# Designing an antibody Fv against a gammaproteobacterial cold-shock protein

Target cold-shock protein: MERLTGKVKWFNDAKGLGFIKREEDSDVFVHYKSIACDGHKTLRKGQAVSFCLSDTDFGLQAIEVQIEKEAQLAASVSH

Starting Fv, numbered sequentially along each chain: VH: EVQLVESGGGLVQPGGSLRLSCAASGYTFTSLIIHWVRQAPGKGLEWVGMINPRNGKIRFNPNFKDRFTISADTSKNTAYLQMNSLRAEDTAVYYCATGESGTAAFGYWGQGTLVTVSS VL: DIQMTQSPSSLSASVGDRVTITCKSSQSIYDDDYGINLLAWYQQKPGKAPKLLIYWADTLESGVPSRFSGSGSGTDFTLTISSLQPEDFATYYCQQAKGAVYTFGQGTKVEIK

Computed backbone of the complex, before any changes:
């Protein structure tokens, strides 16, 4: 299963729902249950994430969503 | 930006056939479900059906299943509504619509194409 | 099929009024798996395609003015315009997506005096 990258567009903590924006493609729905972390399952606007796609009756959903380290992104830019 | 453009509407006699096209751009065509929605003059909105271009799955409003067919051509980024055995009550503006995955709502609509079924 | 019934069918109001439109479904449109109500609200002006205002019953579509809000759960839903503006003269539709067949309410025409 191919892993994709994107950035959190917005996430509603109370409902556990949000969207991941992708460069030059449609936004992808994310539910808190699909966030792959041990603690509090939440996302924040602007976080870099990786994920897989899954088909649903309502279109594509992000699954196995992982928050990527900001320090790696900063290091890449500093070249 | 997501854009949808319908074409193929026109005047047709009862019992006739017509194929509508919905040309999509501004996103990966297989990423979103395409819906057809119609509106008779002075009336409300009626869902006709949908296609998921990623896997080819189709759902229809039962009122249309025997007479209408939905398809998509991913090489042309286009969905189609084939309408057969047309009746006067099929006179309507036909829209194609789509929306962000998971919303189950239509954030993007074409301009509509008018189909008139009249002798 | 899940039937959607809107009230009122039409109304007249003045600029600045609070307007409330209701939508009732014949059965629950709450999705247990995702914890959402599969209900959207649309605005349509004459000669134009509908415009999405609200999805998931209470989530405002990007670019839609904050005077629009949605509420409700299960079978009973409300669209509120907190302070009616001249550009809000339109017909409003609710739509459900829980059933295999998507259905719309019959519409509510809002006329401005």
């Amino acid at each position: 299963m191919e892993r994709l990258t994107g950035k959190v567009k917005w996430f509603n903590d109370a409902k556990g729902l949000g969207f991941i924006k992708r460069e030059e493609d449609s936004d992808v729905f994310v539910h808190y249950k699909s966030i792959a972390c041990d603690g509090h399952k939440t996302l924040r606007k602007g976080q870099a994430v990786s994920f897989c796609l899954s088909d649903t009756d309502f279109g594509l959903q992000a699954i196995e969503v992982q928050i990527e380290k900001e320090a790696q992104l900063a290091a890449s830019v500093s070249h | 930006e997501v854009q949808l453009v319908e074409s193929g509407g026109g005047l047709v006699q009862p019992g006739g056939s017509l194929r509508l096209s919905c040309a999509a751009s501004g996103y990966t065509f297989t990423s979103l479900i395409i819906h057809w929605v119609r509106q008779a003059p002075g009336k409300g909105l009626e869902w006709v059906g949908m296609i998921n271009p990623r896997n080819g799955k189709i759902r229809f409003n039962p009122n249309f299943k025997d007479r209408f067919t939905i398809s998509a051509d991913t090489s042309k980024n286009t969905a189609y509504l084939q309408m057969n055995s047309l009746r006067a009550e099929d006179t309507a503006v036909y829209y194609c619509a789509t929306g962000e995955s998971g919303t189950a709502a239509f954030g993007y609509w074409g301009q509509g194409t008018l189909v008139t079924v009249s002798s | 099929d899940i039937q959607m019934t809107q009230s009122p069918s039409s109304l007249s109001a003045s600029v600045g009024d609070r307007v409330t439109i209701t939508c009732k479904s014949s059965q629950s449109i709450y999705d247990d798996d995702y914890g959402i109500n599969l209900l959207a609200w649309y605005q349509q002006k004459p000669g134009k395609a509908p415009k999405l205002l609200i999805y998931w019953a209470d989530t405002l579509e990007s670019g839609v003015p904050s005077r629009f809000s949605g509420s409700g759960s299960g079978t009973d839903f409300t669209l509120t315009i907190s302070s009616l503006q001249p550009e809000d003269f339109a017909t409003y539709y609710c739509q459900q997506a829980k059933g295999a067949v998507y259905t719309f309410g019959q519409g509510t025409k809002v006329e401005i005096k």

All structures and binding effects described here are computed, not measured.

## The heavy-chain loops

Trial 1 makes heavy-chain L32Y and S101G, which together seem to favor complex formation in the prediction. Y32 in CDR-H1 rests on target S26, as the leucine did. In CDR-H3, S101 hydrogen-bonds to the backbone of target F29 and L60, whereas glycine only grazes that surface. Heavy-chain S31 and E100 also lose hydrogen bonds, but heavy-chain N52 gains one to target D55. Glycine may let the loops settle differently, though neither mutation is tested alone. Both enter the working design.

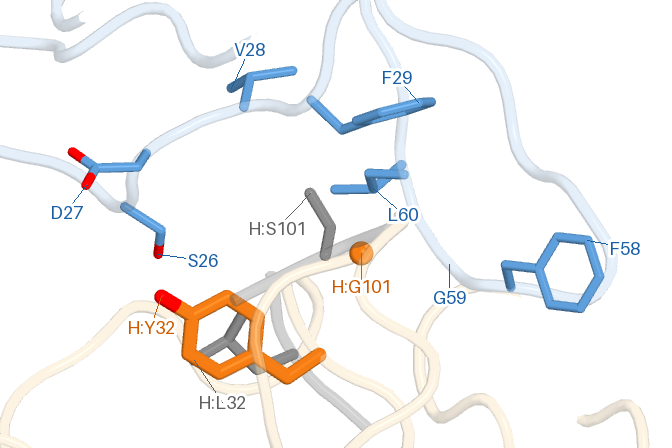
Heavy-chain S101G and L32Y near target S26, F29 and L60, with old side chains gray, new ones orange and target residues blue. Each close-up shows one of several predicted models, with close polar atoms joined by dashes; only those that persist from model to model count as bonds in the text.

With heavy-chain S31Y, R54L and G101L in trial 2, predicted binding weakens sharply. No reliable pose emerges, so only the old contacts offer clues. The mutations remove the S31 hydroxyl that bonds to target S26 and the R54 salt bridge to target D55, and add bulk at 101, where space may be short. All three are dropped.

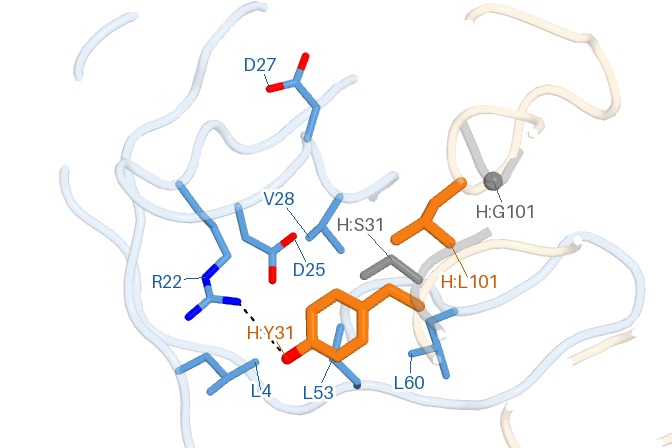
Heavy-chain G101L and S31Y with target D25, D27, V28 and L60.

## CDR-H3 and the light-chain loops

The trial 3 mutant, heavy-chain G102Q with light-chain A100G and Y102W, is expected to bind less avidly than the working design. Glutamine packs against target F29, T56 and F58 and hydrogen-bonds to T56, but the glycine's backbone bond to F58 is gone. Light-chain W102 meets F58 more fully than the tyrosine, while light-chain 100 has no lasting contact either way. The added packing may not repay the lost backbone bond, and the set is discarded.

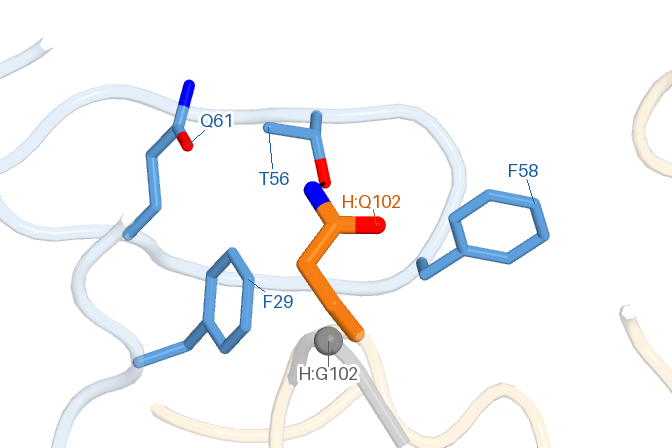
Heavy-chain G102Q among target F29, T56, F58 and Q61.

In trial 4, heavy-chain T28K with light-chain Y34S and I36H seems to strongly disfavor the modelled complex. The pose is too uncertain to interpret. In the working design, T28 hydrogen-bonds to target D25 and I36 brushes target L17. Y34 does much more, lying against target F29, H31 and F58 and hydrogen-bonding to H31 and Q61. Losing that ring is a plausible cause, though not an isolated one. None of the three is kept.

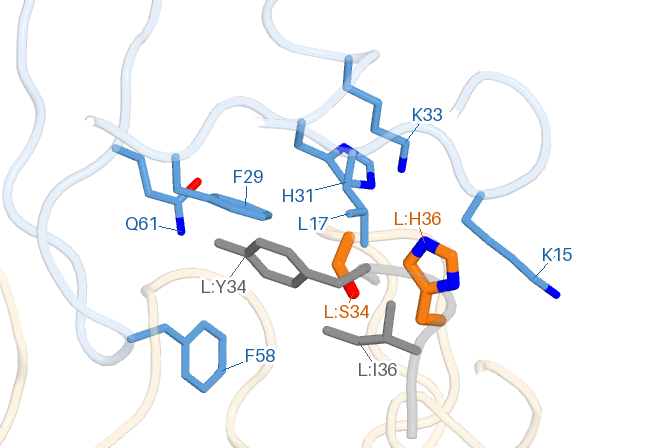
Light-chain Y34S and I36H near target L17, F29, H31 and Q61.

## Around target D57 and F58

With light-chain G99N in trial 5, predicted binding improves. Neither residue makes steady contact with the target from this CDR-L3 position. However, neighboring A100 now packs on target D57 and F58, and heavy-chain R59 forms a salt bridge with D57, while light-chain Y34 leaves F58. Replacing a flexible glycine may hold the loop in a more useful shape. N99 joins the working design.

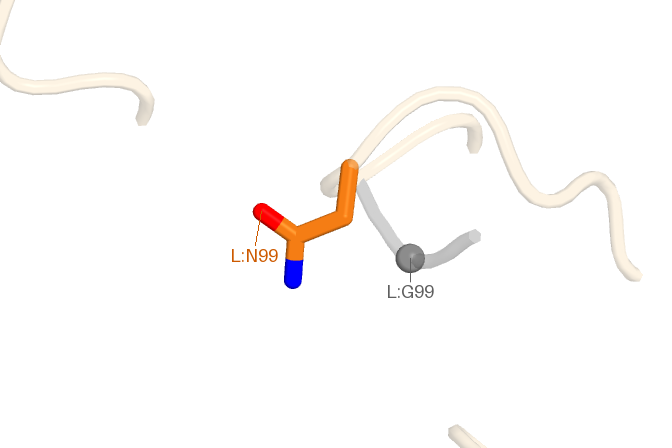
Light-chain G99N, with the old binder laid onto the new pose and no target residue close enough to draw.

Trial 6 combines light-chain A97Y and Y102W, and this mutant should bind less avidly, by prediction. Y97 reaches target F58 no better than alanine, although W102 does pack against it. Heavy-chain G102 loses its backbone bond to F58, and heavy-chain E100 comes off target F19. Two enlarged side chains in CDR-L3 may be displacing CDR-H3. Both are dropped.

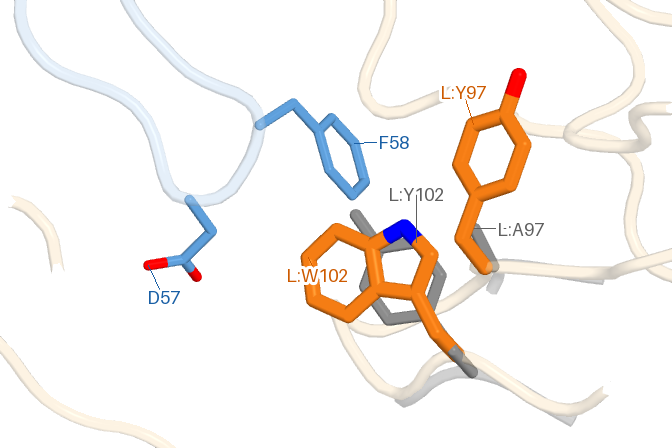
Light-chain Y102W and A97Y beside target D57 and F58.

Trial 7 takes light-chain A97Y alone, which is predicted to strongly disfavor complex formation. The ring again only skims target F58, and light-chain A100 loses its hold on that residue. So small a contact change hardly explains so large a drop, but tyrosine may crowd the loop. The milder loss in trial 6 suggests that W102 partly compensates there. A97 stays.

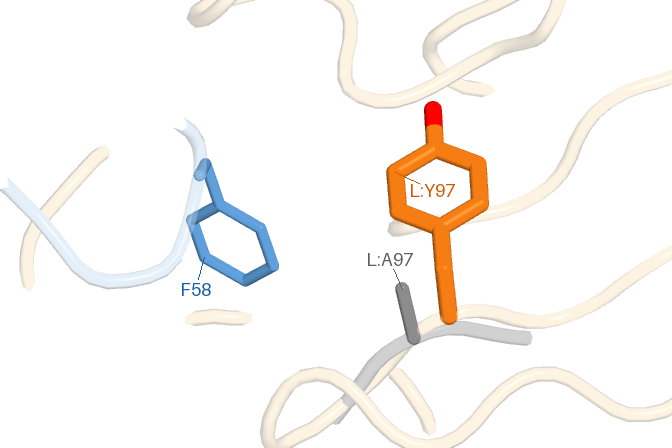
Light-chain A97Y next to target F58.

With heavy-chain N55K and E100H and light-chain Y102F in trial 8, computed binding weakens. K55 moves against target D55 without forming a salt bridge. H100 removes a negative charge near target D27 but gives up most of the glutamate's packing on target F19. Light-chain F102 and A97 pack on target F58 as light-chain A100 lets go. The lost packing may outweigh the more compatible charges, and the set is not kept.

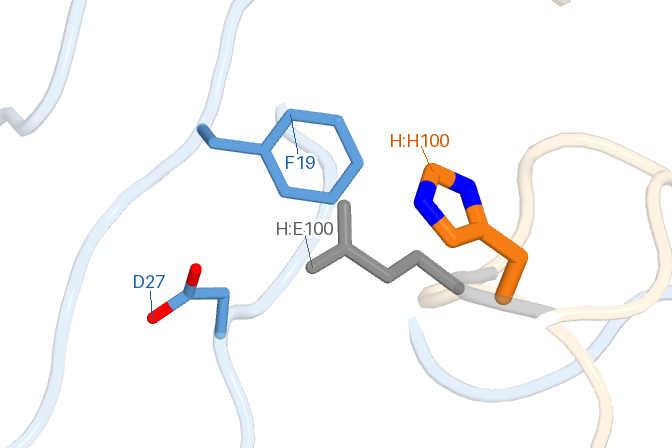
Heavy-chain E100H with target F19 and D27.

## The polar patches at target K33 and D25

The light-chain D33E mutant of trial 9 is expected to bind about as well as the working design. This CDR-L1 residue hydrogen-bonds to target K33 through its backbone before and after, so a longer acidic side chain appears to add nothing. D33 remains.

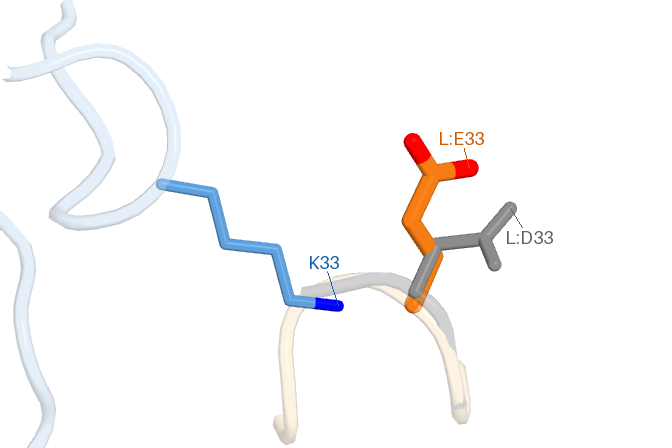
Light-chain D33E beside target K33.

In trial 10, heavy-chain Y27D and Y32R seem to leave modelled complex formation essentially unaffected. Y27 only grazes target S26, whereas aspartate presses against the like-charged target D25. R32 takes over the tyrosine's packing on S26, and heavy-chain S31 regains its hydrogen bond to D25. An added acid and an added base may offset each other beside this acidic loop. Neither is carried forward.

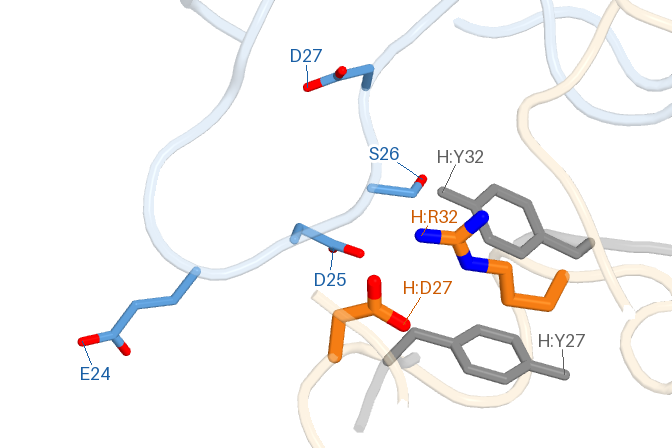
Heavy-chain Y27D and Y32R along target E24, D25, S26 and D27.

With heavy-chain Y27L, T28V and N55H in trial 11, predicted binding improves. L27 makes no steady target contact, and V28 packs on target D25 in place of the threonine's hydrogen bond. H55, like the asparagine, scarcely meets target D55. Heavy-chain S31 now hydrogen-bonds to D25, and heavy-chain E100 to the backbone of target D27. A better-seated CDR-H1 could explain the gain, but no single mutation can be credited. All three enter the working design.

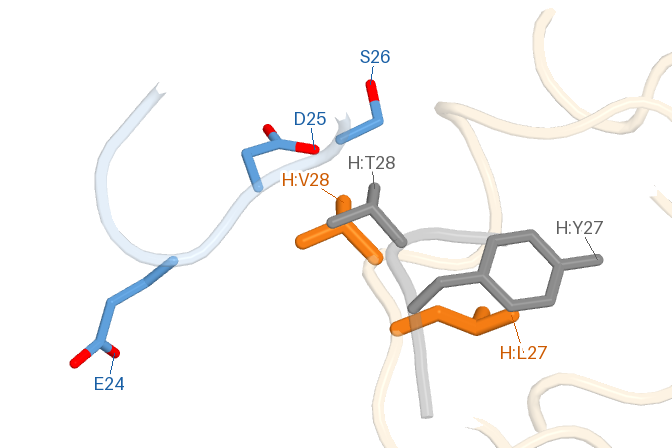
Heavy-chain T28V and Y27L near target E24, D25 and S26.

## The aromatic face

The light-chain Y55N mutant of trial 12 is predicted to bind less avidly. This framework tyrosine lightly touches target W10 and F19, and asparagine reaches neither. The ring may matter beyond those slight contacts, perhaps by supporting its neighbor W56, which covers target W10, L17, F19 and F29. Y55 stays.

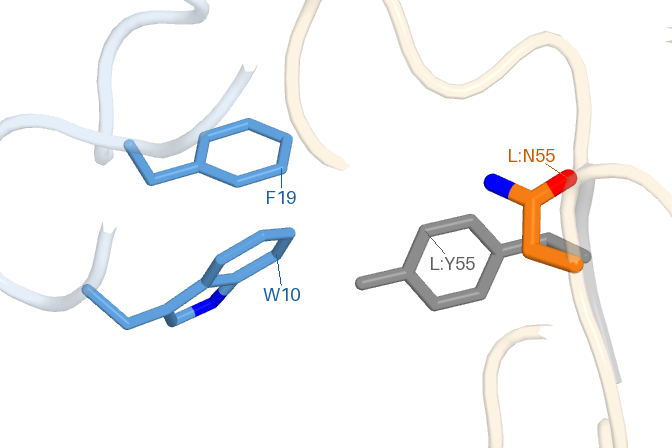
Light-chain Y55N near target W10 and F19.

In trial 13, heavy-chain L27I and light-chain I36Y seem to make little difference to the computed complex. Position 27 remains clear of the target. Y36 packs on target L17 and F29, where isoleucine only brushed L17, but heavy-chain E100 loses its bond to the target D27 backbone. The gain and loss may cancel, and the working design is unchanged.

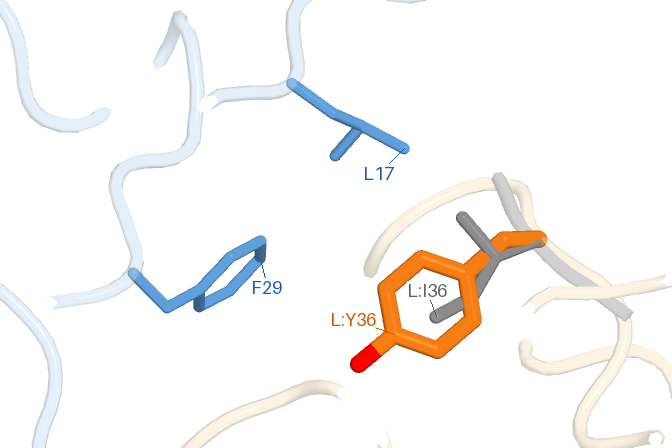
Light-chain I36Y against target L17 and F29.

With heavy-chain G102A in trial 14, modelled binding weakens. The methyl group packs on target F29, but the backbone hydrogen bond to target F58 disappears, as with glutamine in trial 3. This single mutation suggests that the bond is worth more than a little extra packing. G102 is retained.

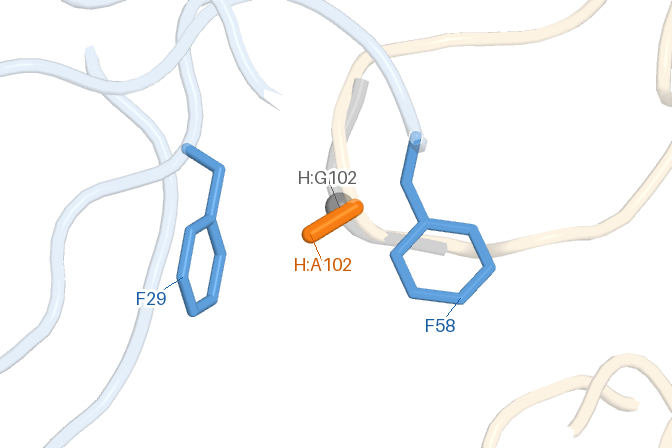
Heavy-chain G102A with target F29 and F58.

## CDR-L1 and CDR-H3

Trial 15 makes light-chain D33E in the current working design, and the mutant is expected to bind much as that design does. The backbone bond to target K33 again survives, with no new contact from the side chain. The mutation is not adopted.

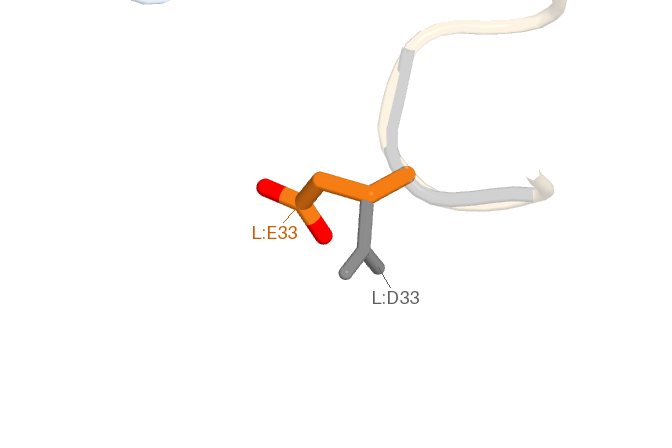
Light-chain D33E, with no target residue close enough to draw.

In trial 16, light-chain D33E with G35D seems to leave predicted complex formation about the same. E33 now only skims target H31 and K33, without the backbone bond, and position 35 has no steady contact as either residue. That bond therefore looks dispensable. Neither mutation is kept.

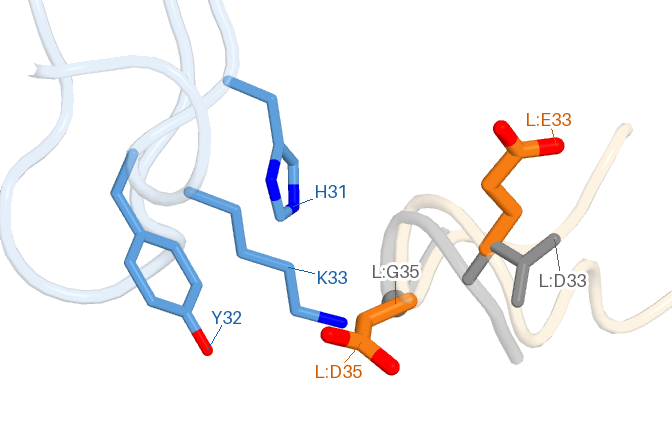
Light-chain D33E and G35D near target H31, Y32 and K33.

With heavy-chain G102M in trial 17, computed binding holds steady. Methionine packs on target F29, T56 and F58 while preserving the backbone bond to F58, and light-chain D33 loses its bond to target K33. Compared with alanine and glutamine, this suggests that a side chain is tolerated here if the bond to F58 survives. G102 stays.

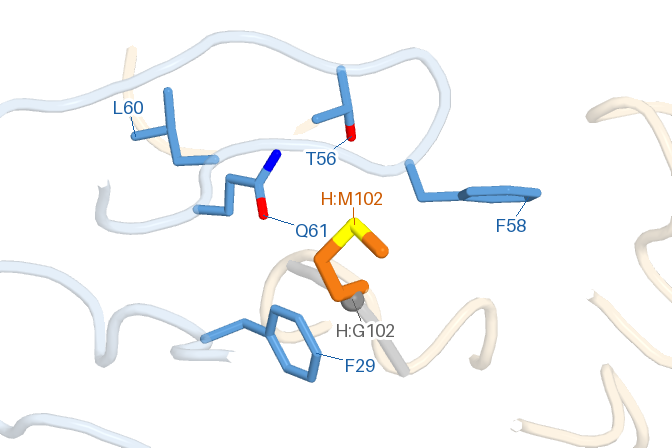
Heavy-chain G102M among target F29, T56, F58, L60 and Q61.

## The whole interface

The best design is the one from trial 11, carrying heavy-chain Y27L, T28V, L32Y, N55H and S101G and light-chain G99N. It has a confidently modelled interface and is predicted to bind far better than the start.

Final Fv: VH: EVQLVESGGGLVQPGGSLRLSCAASGLVFTSYIIHWVRQAPGKGLEWVGMINPRHGKIRFNPNFKDRFTISADTSKNTAYLQMNSLRAEDTAVYYCATGEGGTAAFGYWGQGTLVTVSS VL: DIQMTQSPSSLSASVGDRVTITCKSSQSIYDDDYGINLLAWYQQKPGKAPKLLIYWADTLESGVPSRFSGSGSGTDFTLTISSLQPEDFATYYCQQAKNAVYTFGQGTKVEIK

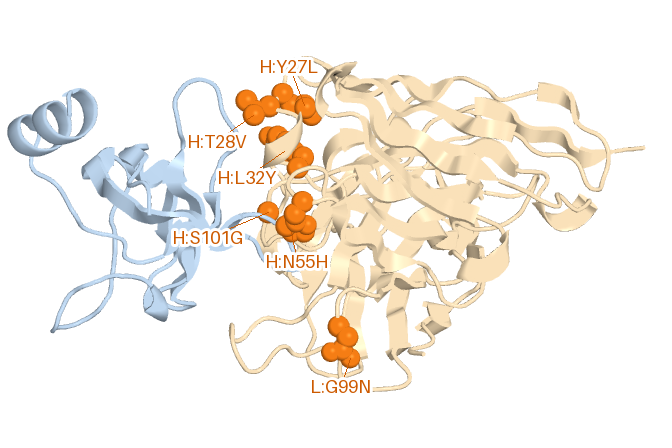
The final complex, with the target pale blue, the binder pale orange and side chains that differ from the start as orange spheres.

The predictions favor aromatic side chains over the target's exposed rings: light-chain W56 on target W10, L17, F19 and F29, Y55 beside it, and light-chain Y34 on target F29, H31 and Q61. Around target F58, they favor compact residues, with glycines at heavy-chain 101 and 102, alanines at light-chain 97 and 100, and the heavy-chain 102 backbone bond intact. Asparagine at light-chain 99 appears to help position its loop.

At the edges, the favored design has complementary charges. Heavy-chain R54 pairs with target D55, heavy-chain K57 and R59 with target D57, and light-chain D58 with target K15. Heavy-chain V28, S31 and Y32 meet target D25 and S26 through packing and a hydrogen bond.

The predictions argue against tyrosine at light-chain 97, against replacing light-chain Y55 with a small polar residue, and against trading the backbone bond to target F58 for packing. Removing light-chain Y34 or heavy-chain R54 also looks risky, though each is changed only alongside other mutations. Extra acidity in CDR-L1 brings no predicted gain.